Design review of a nanobody against a Lavidaviridae Post-SET domain protein

The starting design is a 123-residue nanobody that sits along an exposed strand of its target, a Post-SET domain-containing protein from unclassified Lavidaviridae. All structures and binding effects described here are computed, and none is measured. Residues are numbered sequentially along each chain, without an antibody numbering scheme.

Target sequence, possibly one domain of the protein: MRLVDVKPSTSKGKKYMAKFCECDGESKCKGKLVHFGLAGSQTYLDHHDKVKRENYLKRHAKNENWNNPMSRGALSKWLLWGNSTSLNENIKEFKRKFDC

Starting nanobody: QVQLQESGGGLVQAGDSLRLSCAASGRTSNIFGMGWFRQAPGKEREFVAASDWTISYADSVKGRFTISRNNAKNTVYLQMNSLKPEDTAVYYCVAEVLLGEDDEDVQPFENYWGQGTQVTVSS

Predicted complex (target, then binder):
């Protein structure tokens, strides 16, 4: 699976949705939409607070599989609480790490 | 099931305009995006334009082509201006369709394709 887009979620209570496509058949995309992030919540993209980021990561690490790129926990961790406060930079890093 | 019916193709001269239409019928409530691909002889099918929650274009058509949708009619349009011979291709309509019921946070989808409409641009 490859990440092809991240947009505001169409699902009630969710902040974003990620569009994943299968790796083959460039002209034929089938895949999955994954809705993630709590609507109305503040993330590292918003507050830029490294201490809040560290606390989030500690709280979520034990119960989430951050190596499964299509899990909600991984998407939130890498995109909303990632190494950068820029969503676009976090998307680039995510794609380098997980895309086919 | 979703069926797609394309129209508006034809033969034109370089510099001319054409407007393609694609109407969706069937179980259209699950369509979340529509768009256009094209295939020239001997080449792979390539992306042209898409309209889902955003609008996107291939670099080769930006500024010349405009995609629009009428969601009430489940119809997508491609306005093609300043046509060039390299735009010659079969143009395919595509619909992105959610499969099954809305599951909590993960929604599988597939593409449905039209039969294509020929656009030929002579020099």
């Amino acid at each position: 699976m490859r990440l092809v887009d991240v947009k505001p979620s169409t699902s009630k209570g969710k902040k974003y949705m990620a569009k994943f496509c299968e790796c083959d058949g460039e002209s034929k995309c089938k895949g999955k939409l994954v809705h993630f992030g709590l609507a109305g919540s503040q993330t590292y993209l918003d507050h830029h607070d490294k201490v809040k980021r560290e606390n989030y990561l500690k709280r979520h690490a034990k119960n989430e599989n951050w190596n499964n790129p299509m899990s909600r926990g991984a998407l939130s961790k890498w995109l909303l609480w990632g190494n950068s406060t820029s969503l676009n930079e976090n998307i680039k890093e995510f794609k380098r790490k997980f895309d086919c | 099931q979703v069926q797609l019916q394309e129209s508006g193709g034809g033969l034109v001269q370089a510099g001319d305009s054409l407007r393609l239409s694609c109407a969706a019928s069937g179980r259209t409530s699950n369509i979340f995006g529509m768009g256009w691909f094209r295939q020239a002889p001997g080449k792979e099918r390539e992306f042209v334009a898409a309209s889902d929650w955003t609008i996107s274009y291939a670099d080769s058509v930006k500024g010349r082509f405009t995609i629009s949708r009428n969601n009430a009619k489940n119809t997508v349009y491609l306005q093609m201006n300043s046509l060039k011979p390299e735009d010659t291709a079969v143009y395919y309509c595509v619909a992105e369709v959610l499969l099954g019921e809305d599951d909590e946070d993960v929604q599988p989808f597939e593409n449905y394709w039209g039969q294509g409409t020929q656009v030929t641009v002579s020099s």

The binder's CDR3 pairs backbone to backbone with the target strand that runs from Lys30 to His35, through binder residues Asp105, Gln107 and Phe109. CDR2 meets the target around Lys7, Thr10 and Met17, while CDR1 touches target Leu33 and the framework rests against the loop holding target Ser27 and Lys28. The target face is rich in lysine, and the binder's Asp52, Glu96 and Asp105 form salt bridges to it. Each variant changes the binder and is compared with the parent, meaning the best design at that point.

Variant 1. Phe109 changes to Met. In the parent, this CDR3 ring lies against target Lys19 and the stretch from Cys29 to Leu33, with its backbone hydrogen-bonded to Gly31. The change is predicted to compromise affinity severely. No reliable binding pose emerges, so there are no new contacts to read. Methionine is hydrophobic but narrow and flexible, and probably cannot replace a broad, rigid ring on this patch.

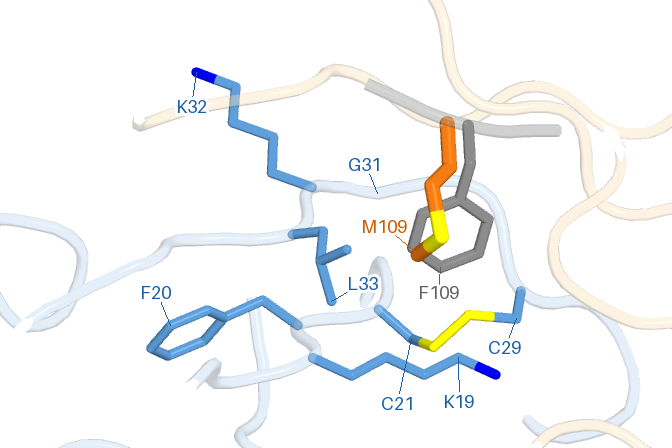
Phe109 to Met near target Lys19, Cys29, Gly31 and Leu33, with the old side chain in gray, the new one in orange and target residues in blue. Each close-up shows one of several predicted models, with close polar atoms joined by dashes; the text counts only contacts that most of the models share.

Variant 2. Trp53 changes to Val and Glu110 to Met. The CDR2 tryptophan rests on target Lys7, Thr10 and Met17, and the CDR3 glutamate lies against target Lys30. Benchmarked against the parent, the variant ranks higher for predicted binding, and both changes are carried forward. Val53 keeps the same partners, while Met110 only grazes target Cys29 and Lys30. The binder's Phe32 now reaches target Thr10 and Met17, and its Asp52 packs against target Lys7. A smaller residue at 53 may let its neighbors settle closer, but the effects of the two changes cannot be separated.

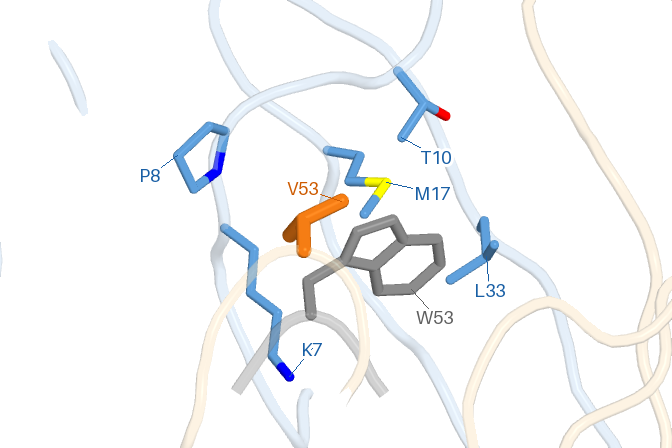
Trp53 to Val, shown with target Lys7, Thr10 and Met17.

Variant 3. Phe32 changes to Leu. This CDR1 ring touches target Thr10, Met17 and Leu33. Applied to the parent, the change strongly disfavors predicted binding, and the model finds no dependable pose. Leucine keeps the hydrophobic character but has less reach and no flat face, so it may fail to span those target side chains.

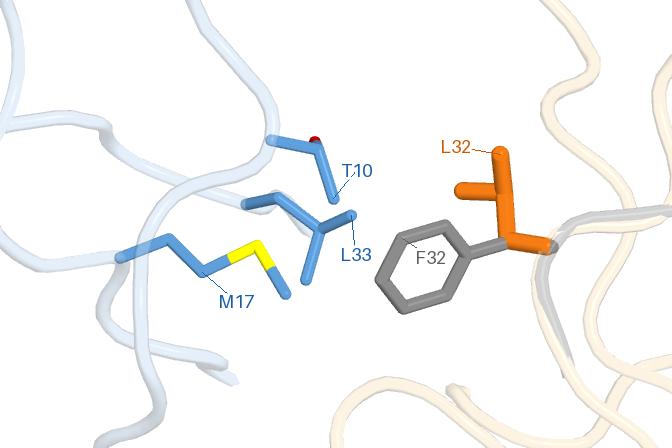
Phe32 to Leu, overlaid on the parent's pose, with target Thr10, Met17 and Leu33.

Variant 4. Asp105 changes to Ile. The CDR3 aspartate forms salt bridges with target Lys14 and Arg72, and its backbone pairs with target His35. The change is expected to cut affinity sharply, and the complex cannot be modelled with confidence. Isoleucine removes the negative charge and offers a hydrocarbon to a basic site, which is the likely cost.

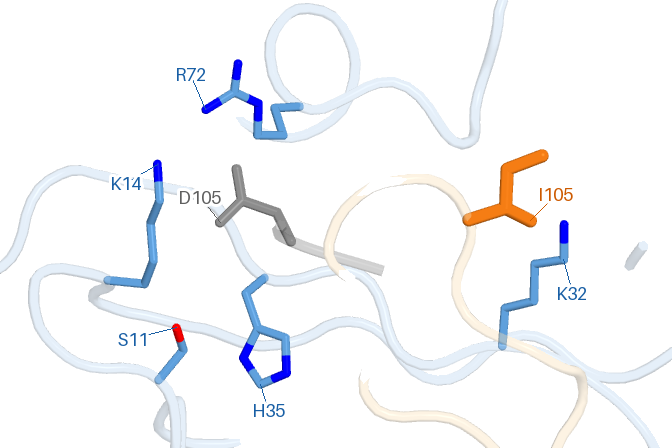
Asp105 to Ile, overlaid on the parent's pose, with target Lys14, His35 and Arg72.

Variant 5. Asp105 changes to Glu and Phe109 to Gly. The aspartate bridges target Lys14 and Arg72, and the ring covers the target patch around Lys19, Cys29, Gly31 and Leu33. Against the parent, this variant ranks far lower for predicted binding, with no trustworthy pose. Glycine removes the side chain and loosens the backbone, which could be enough given the result with methionine in variant 1. The pair leaves open whether glutamate is acceptable at 105.

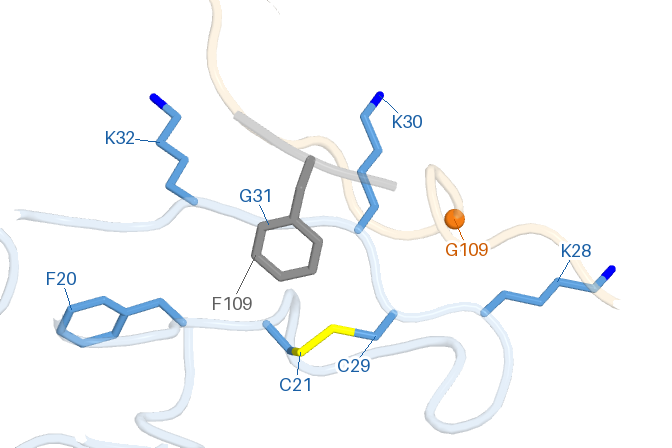
Phe109 to Gly, overlaid on the parent's pose, with target Cys21, Cys29, Gly31 and Lys32.

Variant 6. Val53 changes to Ile and Asp102 to Ser. The valine sits against target Lys7, Thr10 and Met17, whereas the CDR3 aspartate has no persistent contact with the target. Together the changes heavily disfavor binding in the prediction, and no convincing pose remains. Isoleucine might fit less well, or the aspartate might have an indirect role. This variant alone cannot distinguish the two.

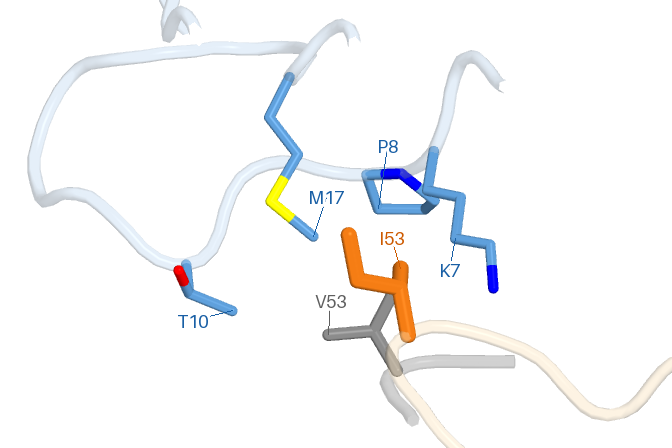
Val53 to Ile, overlaid on the parent's pose, with target Lys7, Pro8, Thr10 and Met17.

Variant 7. Asp102 changes to Thr, with Val53 left in place. The aspartate has no lasting partner on the target in the parent. The change is predicted to weaken affinity greatly, again without a reliable pose. The parent's contacts do not explain this. The aspartate may shape CDR3 or add general attraction to the lysine-rich surface, including nearby target Lys32. Its loss could also account for variant 6, so isoleucine at 53 remains unjudged.

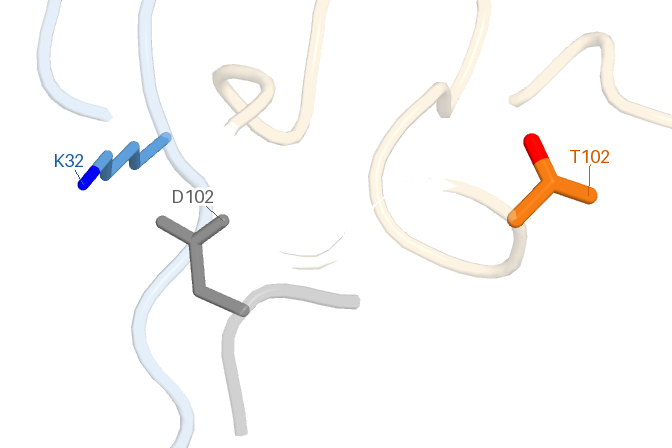
Asp102 to Thr, overlaid on the parent's pose, beside target Lys32.

Variant 8. Asp105 changes to Lys and Pro108 to Leu. The aspartate pairs with target Lys14, Arg72 and His35, and the CDR3 proline only brushes target Gly31 and Lys32. Compared with the parent, the variant ranks lower for predicted binding. Lys105 holds no stable contact, while Leu108 leans on target Lys32. Binder Gln107 and Phe109 gain packing on target Leu33 and Phe20, respectively, but binder Phe32 loses target Leu33 and binder Val53 loses target Lys7. Reversing the charge at 105 is a plausible cause, although the leucine's share is unknown.

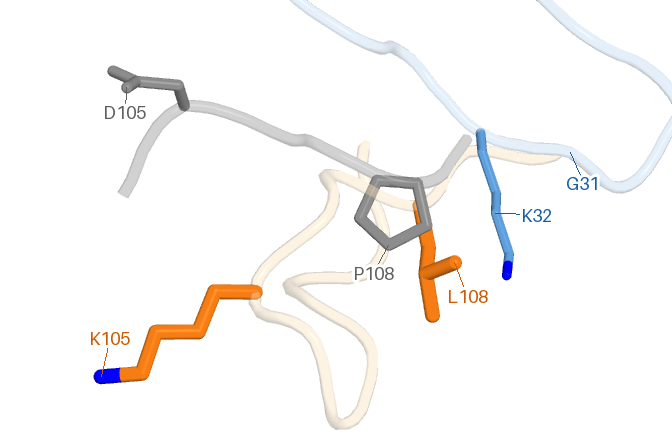
Asp105 to Lys and Pro108 to Leu, with the parent overlaid on the variant's pose and target Gly31 and Lys32 drawn.

Variant 9. Val106 changes to Lys and Phe109 to Tyr. The CDR3 valine nestles against target Lys32 and Val34, and the ring lies on the patch between target Lys19 and Leu33. The pair strongly disfavors modelled binding and yields no credible pose. Lysine would put a positive charge beside target Lys32, and tyrosine would add a hydroxyl that may lack room or a partner. Either change could be responsible.

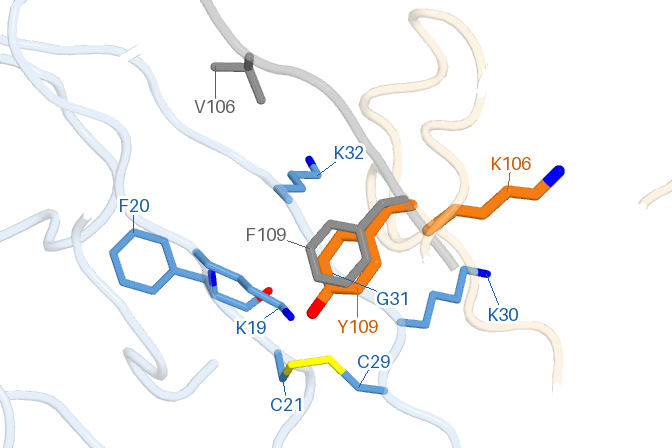
Phe109 to Tyr and Val106 to Lys, overlaid on the parent's pose, with target Lys19, Cys29, Gly31 and Lys32.

Variant 10. Pro108 changes to Ile. The proline makes only glancing contact with target Gly31 and Lys32. The change is predicted to boost affinity, and this variant becomes the parent. Ile108 merely skims target Gly31, and binder Phe32 loses its contact with target Thr10, so added packing does not explain the gain. One possibility is that isoleucine, which favors extended backbones, suits the strand pairing of binder residues 107 and 109 better than proline does.

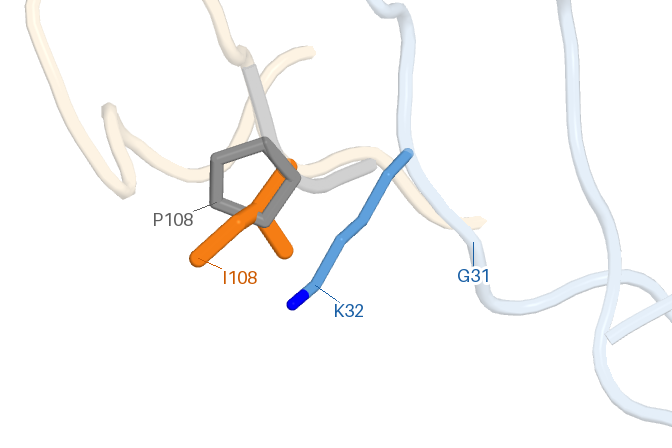
Pro108 to Ile, shown with target Gly31 and Lys32.

Variant 11. Asp52 changes to Ser. This CDR2 aspartate packs against target Lys7 and forms a salt bridge with it. Set against the parent, the variant ranks lower for computed binding. Ser52 keeps no regular contact with the target. Being short and neutral, it probably cannot hold the lysine as the carboxylate does.

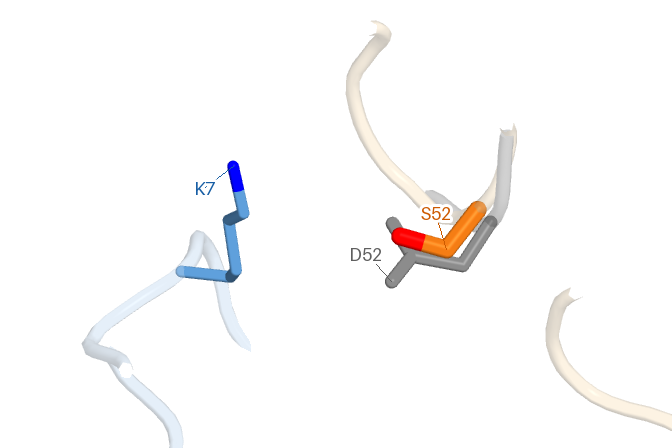
Asp52 to Ser, shown with target Lys7.

Variant 12. Phe109 changes to Trp. The phenyl ring touches target Lys19, Cys21, Cys29, Gly31, Lys32 and Leu33. Applied to the parent, the change favors predicted binding and is carried forward. Trp109 retains that packing and the backbone bond to target Gly31, and adds a hydrogen bond to the backbone of target Phe20. Binder Asn111 also gains packing on target Lys28 and hydrogen bonds to the backbone of Ser27 and Cys29. The indole appears to suit the site by combining a broad aromatic face with a well-placed hydrogen-bond donor.

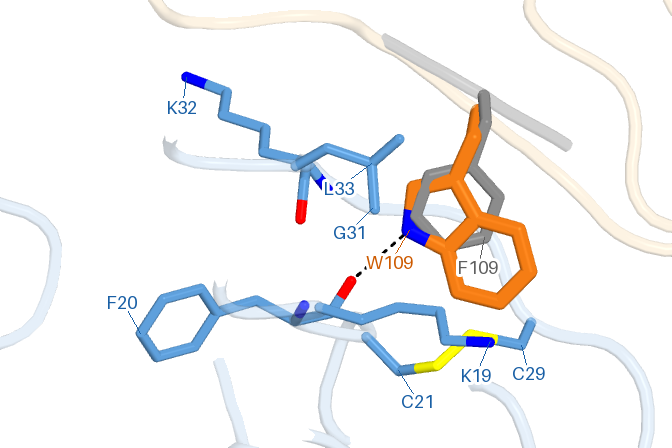
Phe109 to Trp, shown with target Lys19, Phe20, Cys21, Cys29, Gly31 and Leu33.

Variant 13. Asp105 changes to Lys, this time alone. The aspartate bridges target Lys14 and Arg72 and lies against His35, with which it shares a backbone hydrogen bond. The change is expected to compromise affinity. Lys105 finds no steady partner, and binder Val106 loses its hold on target Val34, suggesting that this end of the strand pairing loosens. Isoleucine does more damage in variant 4, on an earlier parent, so the common cause is more likely loss of the aspartate than repulsion alone.

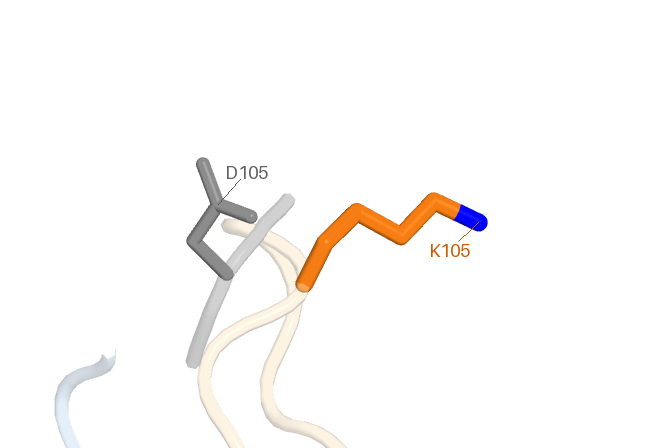
Asp105 to Lys, with the parent overlaid on the variant's pose and no target residue near enough to draw.

Variant 14. Phe32 changes to Trp. In the current parent, the ring rests on target Leu33. Benchmarked against that parent, the variant ranks lower for predicted binding. Trp32 keeps Leu33 and also reaches target Met17 and Lys19, but binder Thr54 loses its hydrogen bond to target Lys7. The larger ring may nudge CDR2 out of place. Taken with the leucine result, this suggests a site sized for phenylalanine.

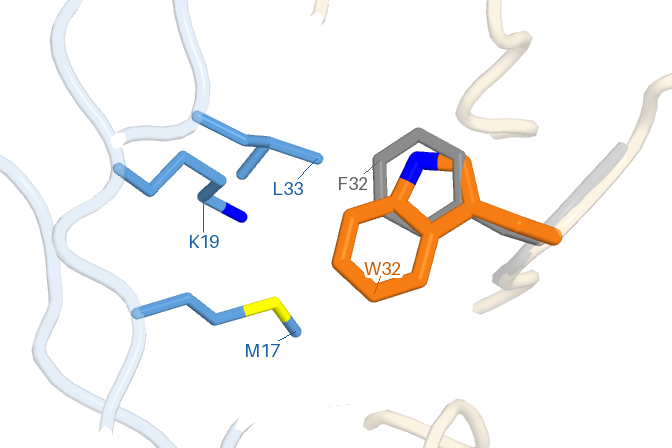
Phe32 to Trp, shown with target Met17, Lys19 and Leu33.

Variant 15. Trp109 changes to Thr. The indole spans the target patch that includes Lys19, Cys21, Cys29 and Leu33, and hydrogen-bonds to the backbone of target Phe20. The change strongly disfavors predicted binding. Thr109 still hydrogen-bonds to target Gly31 but packs only on Leu33. Binder Asn111 loses target Ser27 and Lys28, and binder Thr54 loses its bond to target Lys7. New packing by binder Phe32 on target Thr10 and Met17, and by binder Glu96 on target Lys19, does not compensate. Backbone pairing seems insufficient without a large ring to cover the patch.

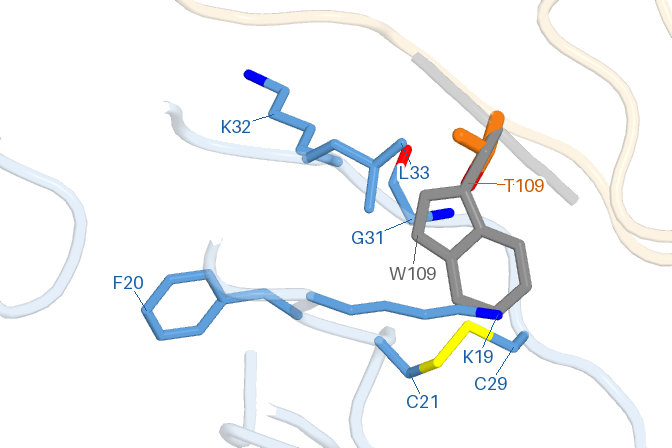
Trp109 to Thr, shown with target Lys19, Phe20, Cys21, Gly31 and Leu33.

Variant 16. Val53 changes to Thr. The valine now makes only light contact with target Pro8, Thr10 and Met17. The change is predicted to reduce affinity. Thr53 grazes the same residues, along with target Lys7, so the contacts say little about the loss. Since the two side chains have nearly the same shape, replacing a methyl with a hydroxyl may be unfavorable beside the nonpolar proline and methionine.

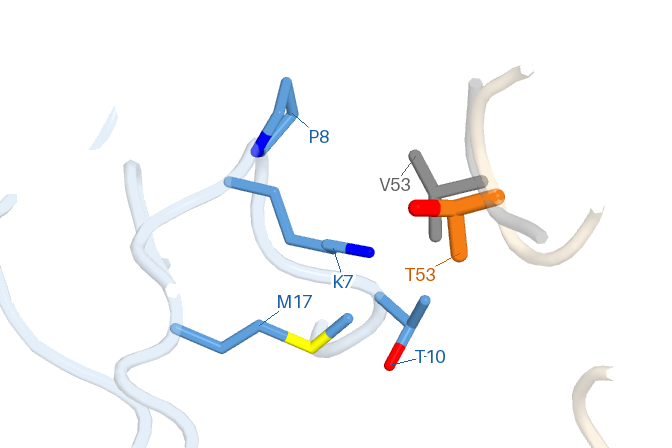
Val53 to Thr, shown with target Lys7, Pro8, Thr10 and Met17.

The best design overall is variant 12, which carries Trp53 to Val, Pro108 to Ile, Phe109 to Trp and Glu110 to Met. It ranks far above the starting design for predicted binding, and its interface is modelled with confidence. In that final model, binder Asp102 forms a salt bridge with target Lys32, which may help explain its earlier sensitivity, and binder Met110 packs against target Lys28 and Lys30.

Final nanobody: QVQLQESGGGLVQAGDSLRLSCAASGRTSNIFGMGWFRQAPGKEREFVAASDVTISYADSVKGRFTISRNNAKNTVYLQMNSLKPEDTAVYYCVAEVLLGEDDEDVQIWMNYWGQGTQVTVSS

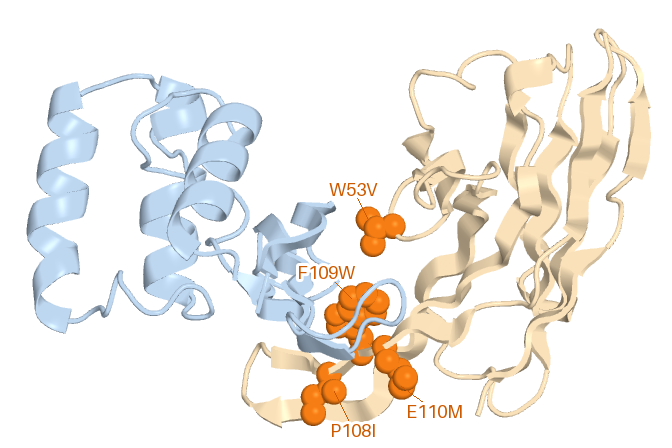
The whole final complex, with the target in pale blue, the binder in pale orange and the side chains that differ from the start as orange spheres.

The predictions favor a binder whose CDR3 pairs with the target backbone at Gly31, Leu33 and His35 and places a large aromatic side chain at 109. Tryptophan does best there, covering the target surface around Lys19, Cys21 and Cys29 while bonding to the backbone of Phe20. Around this anchor they favor aspartates at binder positions 52, 102 and 105, facing target Lys7, Lys32 and the Lys14 and Arg72 pair, respectively. They also favor phenylalanine at 32 against target Leu33, isoleucine over proline at 108, and valine over threonine at 53. Met110 is supported only together with Val53, and Val106 is never changed alone.

The changes that the predictions disfavor are small or flexible residues at 109, leucine or tryptophan at 32, and neutral or basic replacements for the aspartates, even one with no evident partner in a given model. Extra contacts alone are a poor guide, as the favored side chains appear to be those that fit their site without disturbing the rest of the interface.